# Mutational analysis of an antibody Fv designed against a mycobacterial monooxygenase

The target is a monooxygenase from Mycobacteroides franklinii.

Target sequence (residues cited without a prefix): MSEPIVFINMFELAADKVDAFLAGWKKRAEFMAEQPGFLSFRIHRAIVPGTRFQLVNIATWESIEALTTATGNDRFQSMVREAAAEFDAVAYPAVYHVALEV

Starting Fv (heavy chain H: and light chain L:, each numbered sequentially): VH: EVQLVESGGGLVQPGGSLRLSCATSGFKFSRYRMSWVRQAPGKGLVWIGEVERGGGSTNYTPSLKDQFTISRDNAKNTLYLQMNSLRAEDTAVYYCTRDEDGSFWLIFNPFDYWGQGTLVTVSS VL: DIQMTQSPSSLSASVGDRVTITCRASQDIYLGLNWYQQKPGKAPKLLIYYAKILQSGVPSRFSGSGSGTDFTFTISSLQPEDIATYYCQQGFSRPYTFGQGTKLEIK

Predicted structure:
């Protein structure tokens, strides 16, 4: 029985670029939400000024296979390549299982 | 245009040290994890290690860890490989290469651009 | 460490032939498999990543398939310029490792 995985992506970017980043991210996230095995996502904006990671995306997928298949989609890759030059952001993506839940 | 140019290779005696550089241009260097890969003459490719975007974290092939140190200078867009205690089996072409990061969604990044390599020959 | 076993080690084929190279990982690497072409005297060039996605600018005669532990690289109609050594590489777990290579020659 496979368990869902958690995809966490932390972004370093200038605070005044957050709104533009979110607009671009929304398009790609909407595409991903239509892919098999997608469960949910939520992107979080920093509250405290000067926070290193101005945005943190947390998503849930049915499996690592589902996430990697969706990421490998040709249309998605084209969207990403077109957008990559527009953002001065650094991303730190990773996948996790829940290790502890209360 | 993405460019990666290695330099600093040459002839060195066994037990010697050498520092390789990889000058980069055409992309935002600080956004990318960078790696070194080597290829002995007539042999396959061996990943040496990597350095994270900020330069504070590195990973190495375990058998090479004590011999090699990878660093970067983001202000100069340059990647470095410090090689110590060199032996004949370290004779190889050394490549710098870039981990693809443009998707922000990739968790298994490929090496999408490679330099042309610099030859290190370890011989008495 | 994840071992990548590539087969065959060398291959001769005629122009127009369908060429298939296989790569086996010693453990599940999901879609974390890349394919590189290295022409004589040149640096490796990424052809395929995530087992099956063509890198920009790569001709459509190249393709990849598989997931988990068994992967296949195919040239649908071999061309003279495809003389090269081909490598698979896993990007799933450090240390990242390559297959031993497949040397492709034209007869």
């Amino acid at each position: 029985m496979s368990e869902p995985i958690v995809f966490i992506n932390m972004f370093e970017l200038a605070a005044d670029k957050v709104d533009a980043f979110l607009a671009g991210w929304k398009k790609r996230a909407e595409f991903m939400a239509e892919q098999p095995g997608f469960l949910s996502f939520r992107i979080h904006r920093a509250i405290v000024p000067g926070t290193r990671f101005q945005l943190v995306n947390i998503a849930t997928w049915e499996s690592i296979e589902a996430l990697t298949t969706a990421t490998g989609n040709d249309r998605f890759q084209s969207m990403v390549r077109e957008a990559a030059a527009e953002f001065d952001a650094v991303a730190y993506p990773a996948v996790y299982h829940v290790a502890l839940e209360v | 245009e993405v460019q990666l140019v290695e330099s600093g290779g040459g002839l060195v005696q066994p037990g010697g040290s050498l520092r390789l550089s990889c000058a980069t241009s055409g992309f935002k260097f600080s956004r990318y994890r960078m790696s070194w890969v080597r290829q002995a003459p007539g042999k396959g490719l061996v990943w040496i290690g990597e350095v994270e975007r900020g330069g504070g974290s590195t990973n190495y092939t375990p058998s090479l860890k004590d011999q090699f140190t990878i660093s970067r200078d983001n202000a100069k867009n340059t990647l470095y490989l410090q090689m110590n205690s060199l032996r004949a089996e370290d004779t190889a072409v050394y490549y710098c290469t870039r981990d693809e990061d443009g998707s922000f969604w990739l968790i298994f990044n490929p090496f999408d651009y490679w330099g042309q390599g610099t030859l290190v020959t370890v011989s008495s | 460490d994840i071992q990548m076993t590539q087969s065959p080690s060398s291959l001769s084929a005629s122009v127009g032939d369908r060429v298939t190279i296989t790569c086996r990982a010693s453990q599940d690497i999901y879609l974390g498999l890349n394919w590189y072409q290295q022409k004589p005297g040149k640096a490796p060039k990424l052809l395929i990543y995530y087992a099956k996605i063509l890198q920009s600018g790569v001709p459509s005669r190249f393709s990849g398939s598989g997931s988990g532990t068994d992967f296949t690289f195919t040239i649908s109609s071999l061309q003279p310029e495809d003389i090269a050594t081909y490598y698979c590489q896993q990007g799933f777990s450090r240390p990242y490792t390559f297959g031993q290579g497949t040397k492709l020659e034209i007869k």

All structures and binding effects described here come from computation rather than experiment.

## 1. Variant H:K28->R/H:F108->T

With H:K28->R/H:F108->T, predicted affinity is essentially unchanged. In CDR-H1, the arginine forms a salt bridge with D88, which the lysine only grazes. In CDR-H3, the small threonine gives up the phenylalanine's packing against I64 and T68. The gain and loss may cancel, and the starting design remains the current lead.

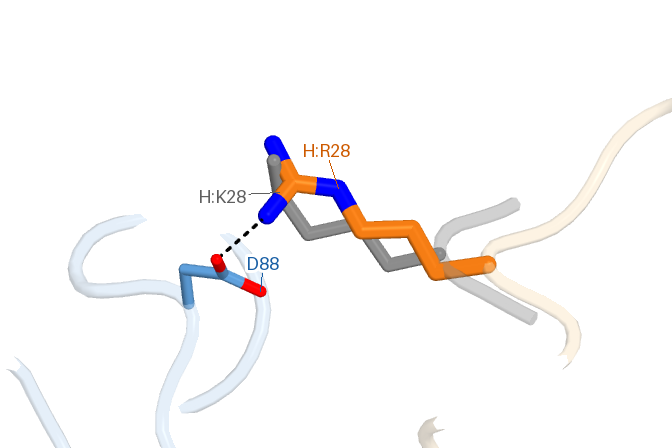
H:K28->R beside D88, with the old side chain in gray, the new one in orange and the target in blue. The close-ups each come from a single predicted structure, whose polar contacts are dashed; some don't hold up in repeat predictions, and the text doesn't count them.

## 2. Variant H:G55->D

H:G55->D leaves the modelled interaction about as strong as before. Neither glycine nor aspartate makes lasting contact with the target from this CDR-H2 position, and the mutation is not kept.

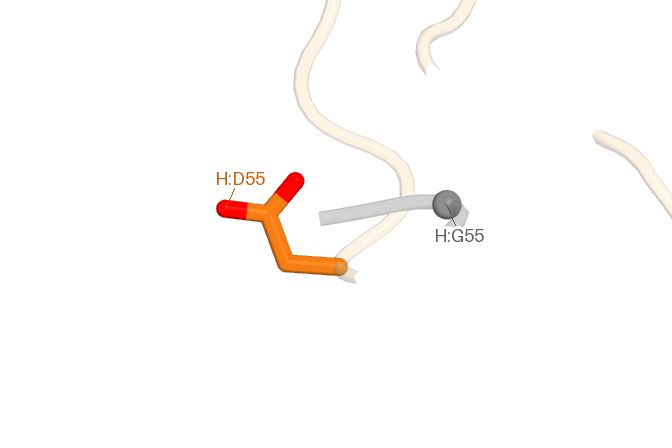
H:G55->D, with no target residue near enough to draw.

## 3. Variant H:G55->D/L:L31->R

When H:G55->D/L:L31->R is introduced, predicted affinity increases. H:D55 again makes no stable contact, and L:R31 in CDR-L1 rests against T68 as the leucine does. L:Y50 gains a hydrogen bond to T71 and packing with G72, while CDR-H3 loses some contact with I64, T68 and T71.

Since H:G55->D alone has little effect, the arginine is the likelier cause. Its positive charge may suit a helix bearing E65, although no salt bridge appears. Both mutations enter the current lead.

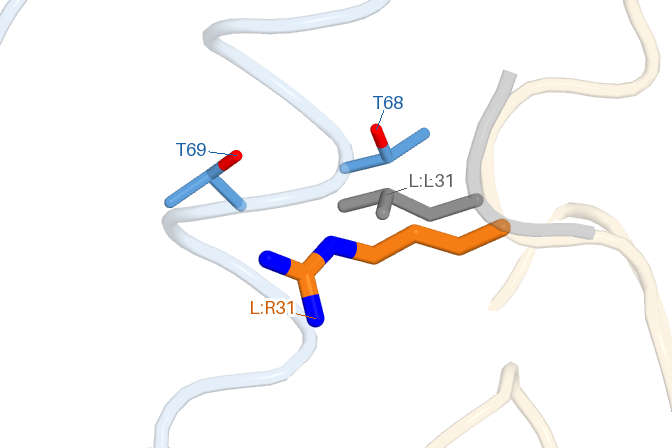
L:L31->R next to T68 and T69.

## 4. Variant H:R53->T/H:F104->Y

The pair H:R53->T/H:F104->Y makes the modelled interaction weaker and is discarded. In CDR-H2, threonine largely loses the arginine's packing against Y92. In CDR-H3, H:F104 sits among F11, F21, A89 and A91, with a backbone hydrogen bond to N9, whereas tyrosine merely brushes V80. The added hydroxyl may fit poorly in this nonpolar pocket, but either mutation could be responsible.

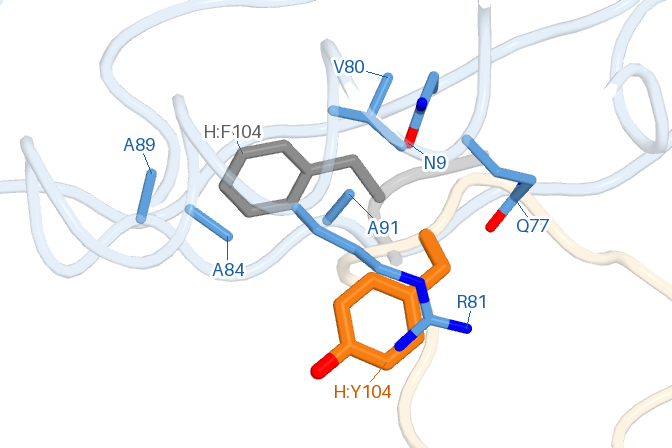
H:F104->Y with surrounding target residues, including N9, V80, A89 and A91.

## 5. Variant H:R53->F/H:F104->Y

For H:R53->F/H:F104->Y, predicted affinity decreases, and the current lead stands. H:F53 preserves packing against Y92, but H:Y104 again loses the pocket and the bond to N9, only skimming Q77 and V80. This casts suspicion on the tyrosine, although removing the arginine's charge could also matter.

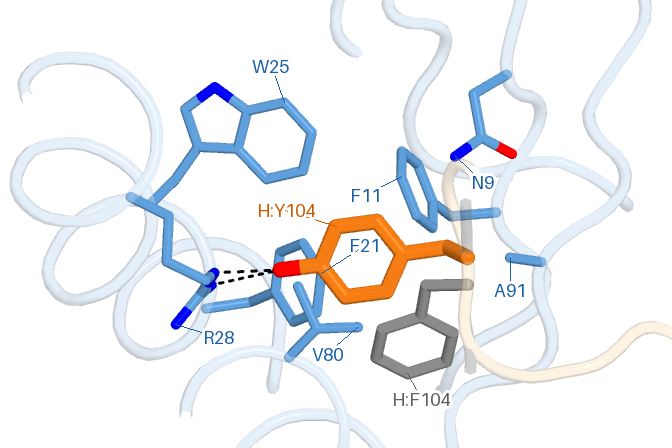
H:F104->Y shown with N9, F11, F21, W25, R28, V80 and A91.

## 6. Variant H:G102->P/H:F104->T

With H:G102->P/H:F104->T, both in CDR-H3, the modelled interaction gets stronger. Proline lies against V90, where glycine has no persistent contact. Threonine gives up the phenylalanine's pocket, and its backbone hydrogen bond goes to Q77 instead of N9. H:L106 gains contact with T71, and H:I107 with T68 and A94, while CDR-L2 loses some packing.

Phenylalanine is therefore dispensable in this setting. Proline restricts the backbone and may stabilize a different fit of the loop, but the two contributions cannot be separated. Both mutations are carried forward.

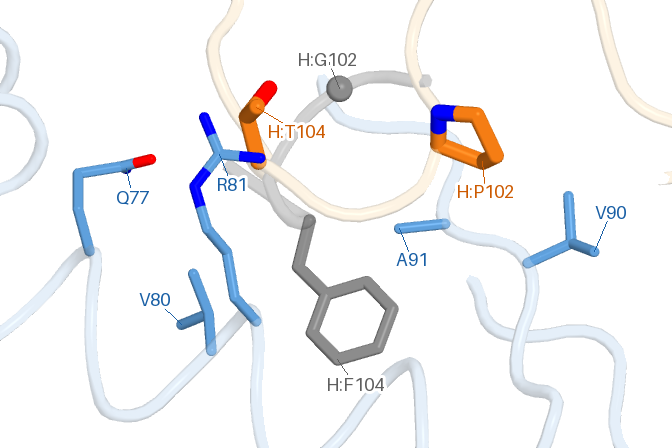
H:G102->P/H:F104->T near Q77, V80, R81, V90 and A91, with the old binder superposed on the new pose.

## 7. Variant H:R33->K

H:R33->K increases predicted affinity and joins the current lead. Neither residue steadily touches the target from this CDR-H1 position, and the charge is conserved. H:F108 regains packing against I64, which hints at an indirect effect, but the contacts offer no direct explanation.

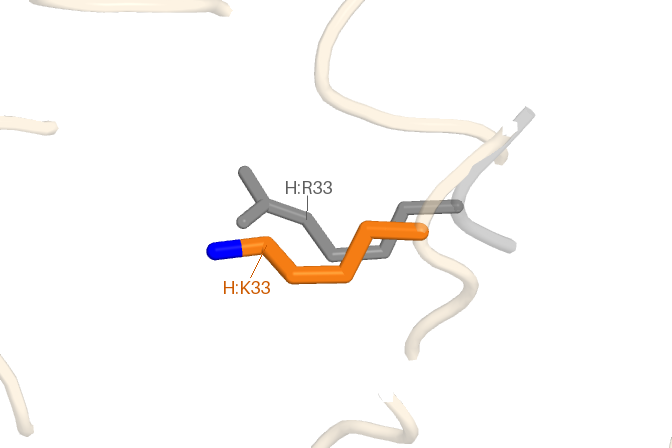
H:R33->K, with no target residue within drawing distance.

## 8. Variant H:R31->L/H:W105->G

After H:R31->L/H:W105->G, predicted affinity decreases sharply, so neither mutation is retained. In CDR-H1, leucine keeps the arginine's contact with V90 but cannot form its salt bridge to D88.

In the current lead, H:W105 of CDR-H3 fills a largely aromatic pocket lined by F11, F21, W25, R28, F76, V80 and A91, partly the surface once covered by H:F104. Glycine has no side chain to bury and only grazes F7, V80 and P93. Both losses plausibly contribute.

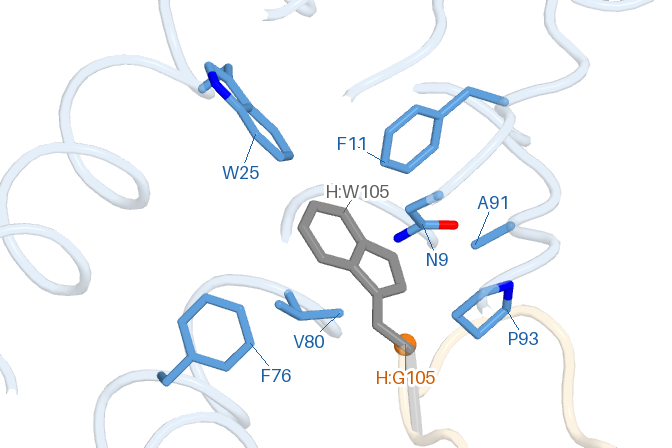
H:W105->G among N9, F11, W25, F76, V80, A91 and P93.

## 9. Variant H:W105->G/L:Y49->A

The combination H:W105->G/L:Y49->A makes the modelled interaction much weaker and is dropped. The tryptophan's pocket contacts disappear, H:I107 loses F7 and A94, and H:F108 loses I64. Framework residue L:49 has no stable target contact as tyrosine or alanine, so any effect there is probably indirect.

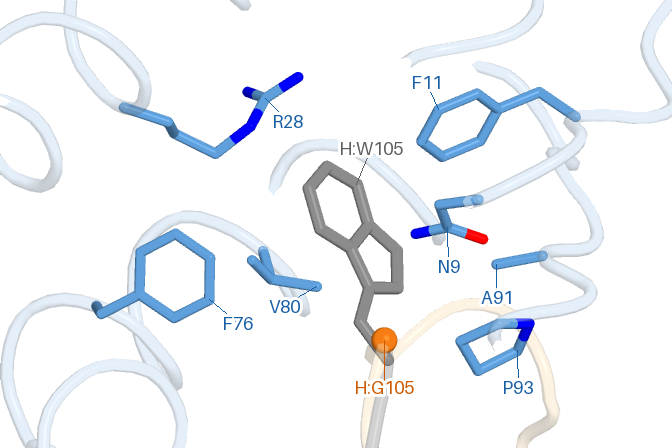
H:W105->G with nearby target residues, including F11, R28, F76 and V80.

## 10. Variant H:R53->P/H:P102->G

H:R53->P/H:P102->G produces a large decrease in predicted affinity, leaving the current lead in place. H:R53 hydrogen-bonds to the A91 backbone and lies against Y92, and proline does neither. H:G102 keeps the backbone-to-backbone hydrogen bond that H:P102 makes with A91 but loses the packing with V90. Both mutations thus remove contacts from the same target strand, which may explain the size of the effect.

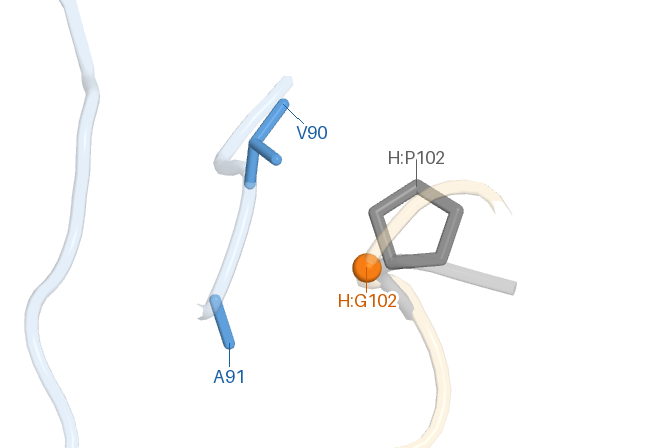
H:P102->G alongside V90 and A91.

## 11. Variant H:R31->L/H:P102->G

With H:R31->L/H:P102->G, the modelled interaction gets far weaker, and the variant is set aside. The D88 salt bridge and the backbone pairing with A91 both vanish, and neither new residue sits firmly against V90. The unmutated H:W105 also loses F21 and A91, suggesting that contacts along the strand help seat the tryptophan.

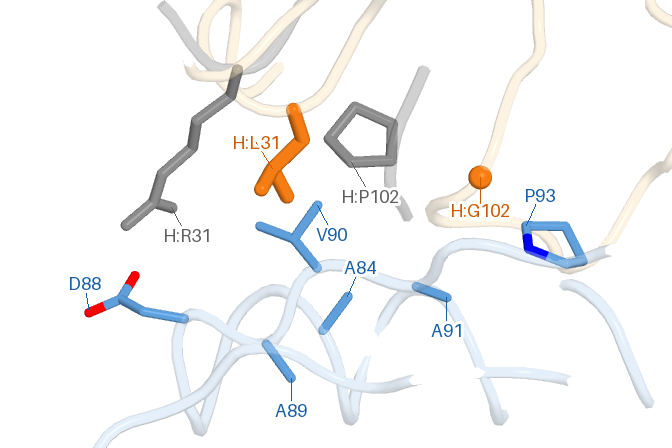
H:R31->L/H:P102->G beside A84, D88, A89, V90, A91 and P93.

## 12. Variant H:P102->G/H:W105->G

For H:P102->G/H:W105->G, predicted affinity decreases, and the current lead is retained. The V90 packing, the A91 backbone pairing and the filled pocket give way to glancing contacts, and the glycines probably make the loop more flexible. The contacts do not explain why this loss is milder than in variants 8 to 11.

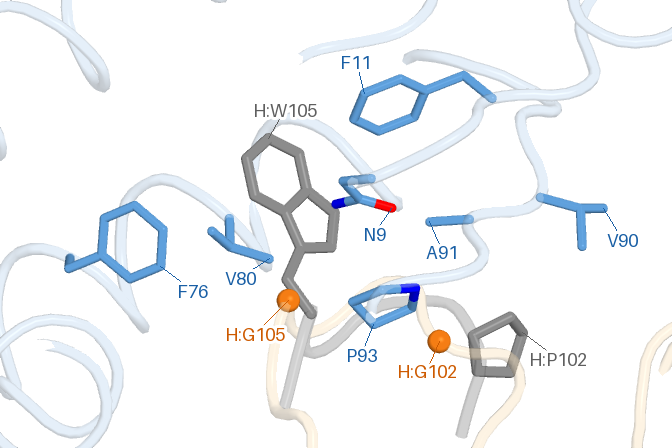
H:P102->G/H:W105->G with target residues including F11, F76, V90 and A91.

## 13. Variant H:R53->P/H:W105->G

Introducing H:R53->P/H:W105->G leaves the modelled interaction much weaker, and neither mutation is adopted. Proline forfeits the arginine's contacts with A91 and Y92, while glycine vacates the aromatic pocket. New packing between H:L106 and Q77 evidently does not compensate.

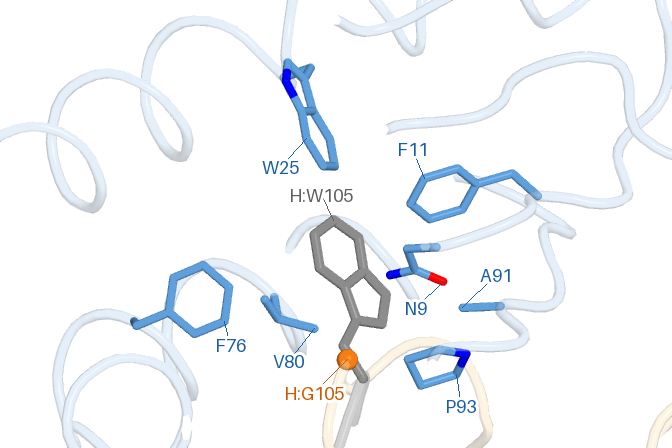
H:W105->G shown against N9, F11, W25, F76, V80, A91 and P93.

## 14. Variant H:R31->L

On its own, H:R31->L decreases predicted affinity and is not kept. Contact with V90 survives, so the missing salt bridge to D88 is the likely cause. The larger losses in variants 8 and 11 suggest that H:W105->G and H:P102->G each add a cost when paired with this mutation.

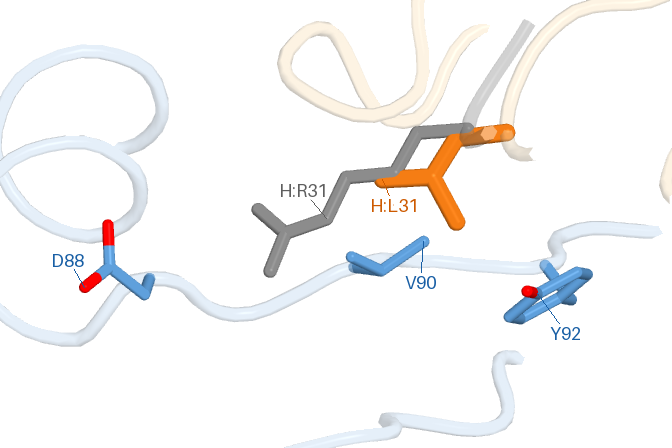
H:R31->L near D88, V90 and Y92.

## 15. Variant H:W105->G

With H:W105->G alone, the modelled interaction gets weaker, and the tryptophan stays. Extensive pocket packing is replaced by marginal contact with F7, N9, T71 and P93, consistent with a benefit from burying the indole ring. The loss is smaller than in variants 9 and 13, implying that L:Y49->A and H:R53->P are also unfavorable, at least in those combinations.

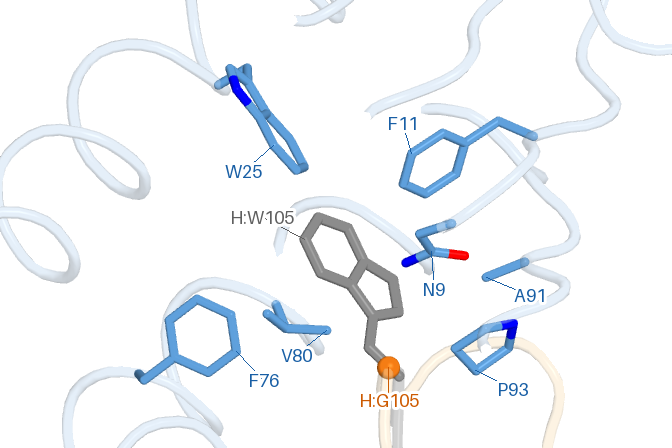
H:W105->G with neighboring target residues, including F11, W25, F76 and P93.

## 16. Variant H:R31->H/L:R31->E

With H:R31->H/L:R31->E, predicted affinity decreases, and the current lead is unchanged. Histidine, shorter and usually neutral, retains V90 but loses the D88 salt bridge. L:E31 keeps the arginine's packing with T68 and adds a hydrogen bond to it, but also presses against the like-charged E65. H:W105 shifts, gaining F7 and losing F21, R28 and A91. Poorer charge matching at either site could account for the result.

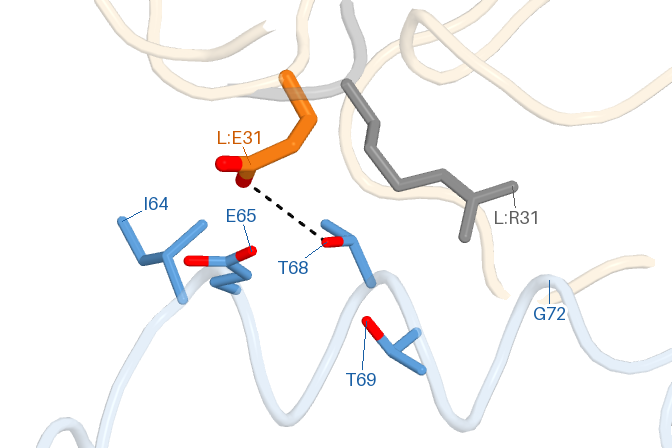
L:R31->E beside I64, E65, T68, T69 and G72.

## Final design and target preferences

The best design is variant 7, which carries H:R33->K/H:G55->D/H:G102->P/H:F104->T/L:L31->R. Its predicted affinity is far higher than that of the starting Fv, and its interface is modelled with confidence.

Final sequence: VH: EVQLVESGGGLVQPGGSLRLSCATSGFKFSRYKMSWVRQAPGKGLVWIGEVERGDGSTNYTPSLKDQFTISRDNAKNTLYLQMNSLRAEDTAVYYCTRDEDPSTWLIFNPFDYWGQGTLVTVSS VL: DIQMTQSPSSLSASVGDRVTITCRASQDIYRGLNWYQQKPGKAPKLLIYYAKILQSGVPSRFSGSGSGTDFTFTISSLQPEDIATYYCQQGFSRPYTFGQGTKLEIK

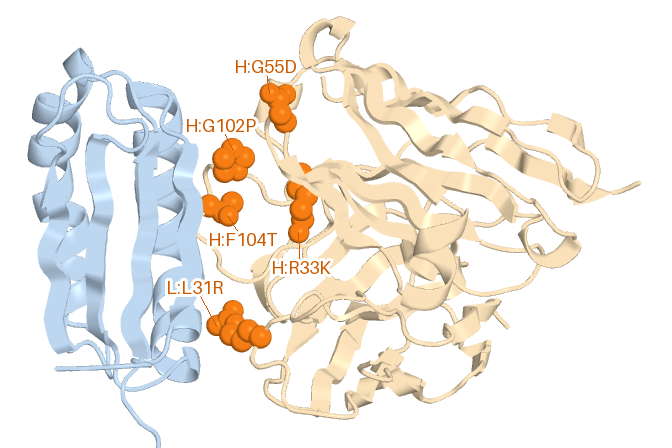
The final complex, with the target in pale blue, the binder in pale orange and side chains that differ from the start as orange spheres.

The predictions favor a large aromatic side chain at H:105, where tryptophan fills the pocket around F11, F21, W25 and F76. Along D88 to Y92, they favor arginine at H:31 for its salt bridge to D88, a partner shared with H:K28. They also support proline at H:102 against V90 and A91, accompanied by threonine at H:104, and arginine at H:53 against A91 and Y92, although these positions are changed only in combinations.

On the helical surface from I64 to G72, the model places the hydrophobic and aromatic side chains of H:L106, H:I107, H:F108, L:Y30 and L:Y50, whose individual contributions are untested. Arginine appears preferable at L:31, and lysine is favored at H:33 despite making no steady contact.

The predictions argue against emptying the aromatic pocket or removing the positive charge at H:31. On the less direct evidence of paired mutations, they also disfavor glycine at H:102, proline at H:53, tyrosine at H:104, alanine at L:49 and an additional negative charge beside E65.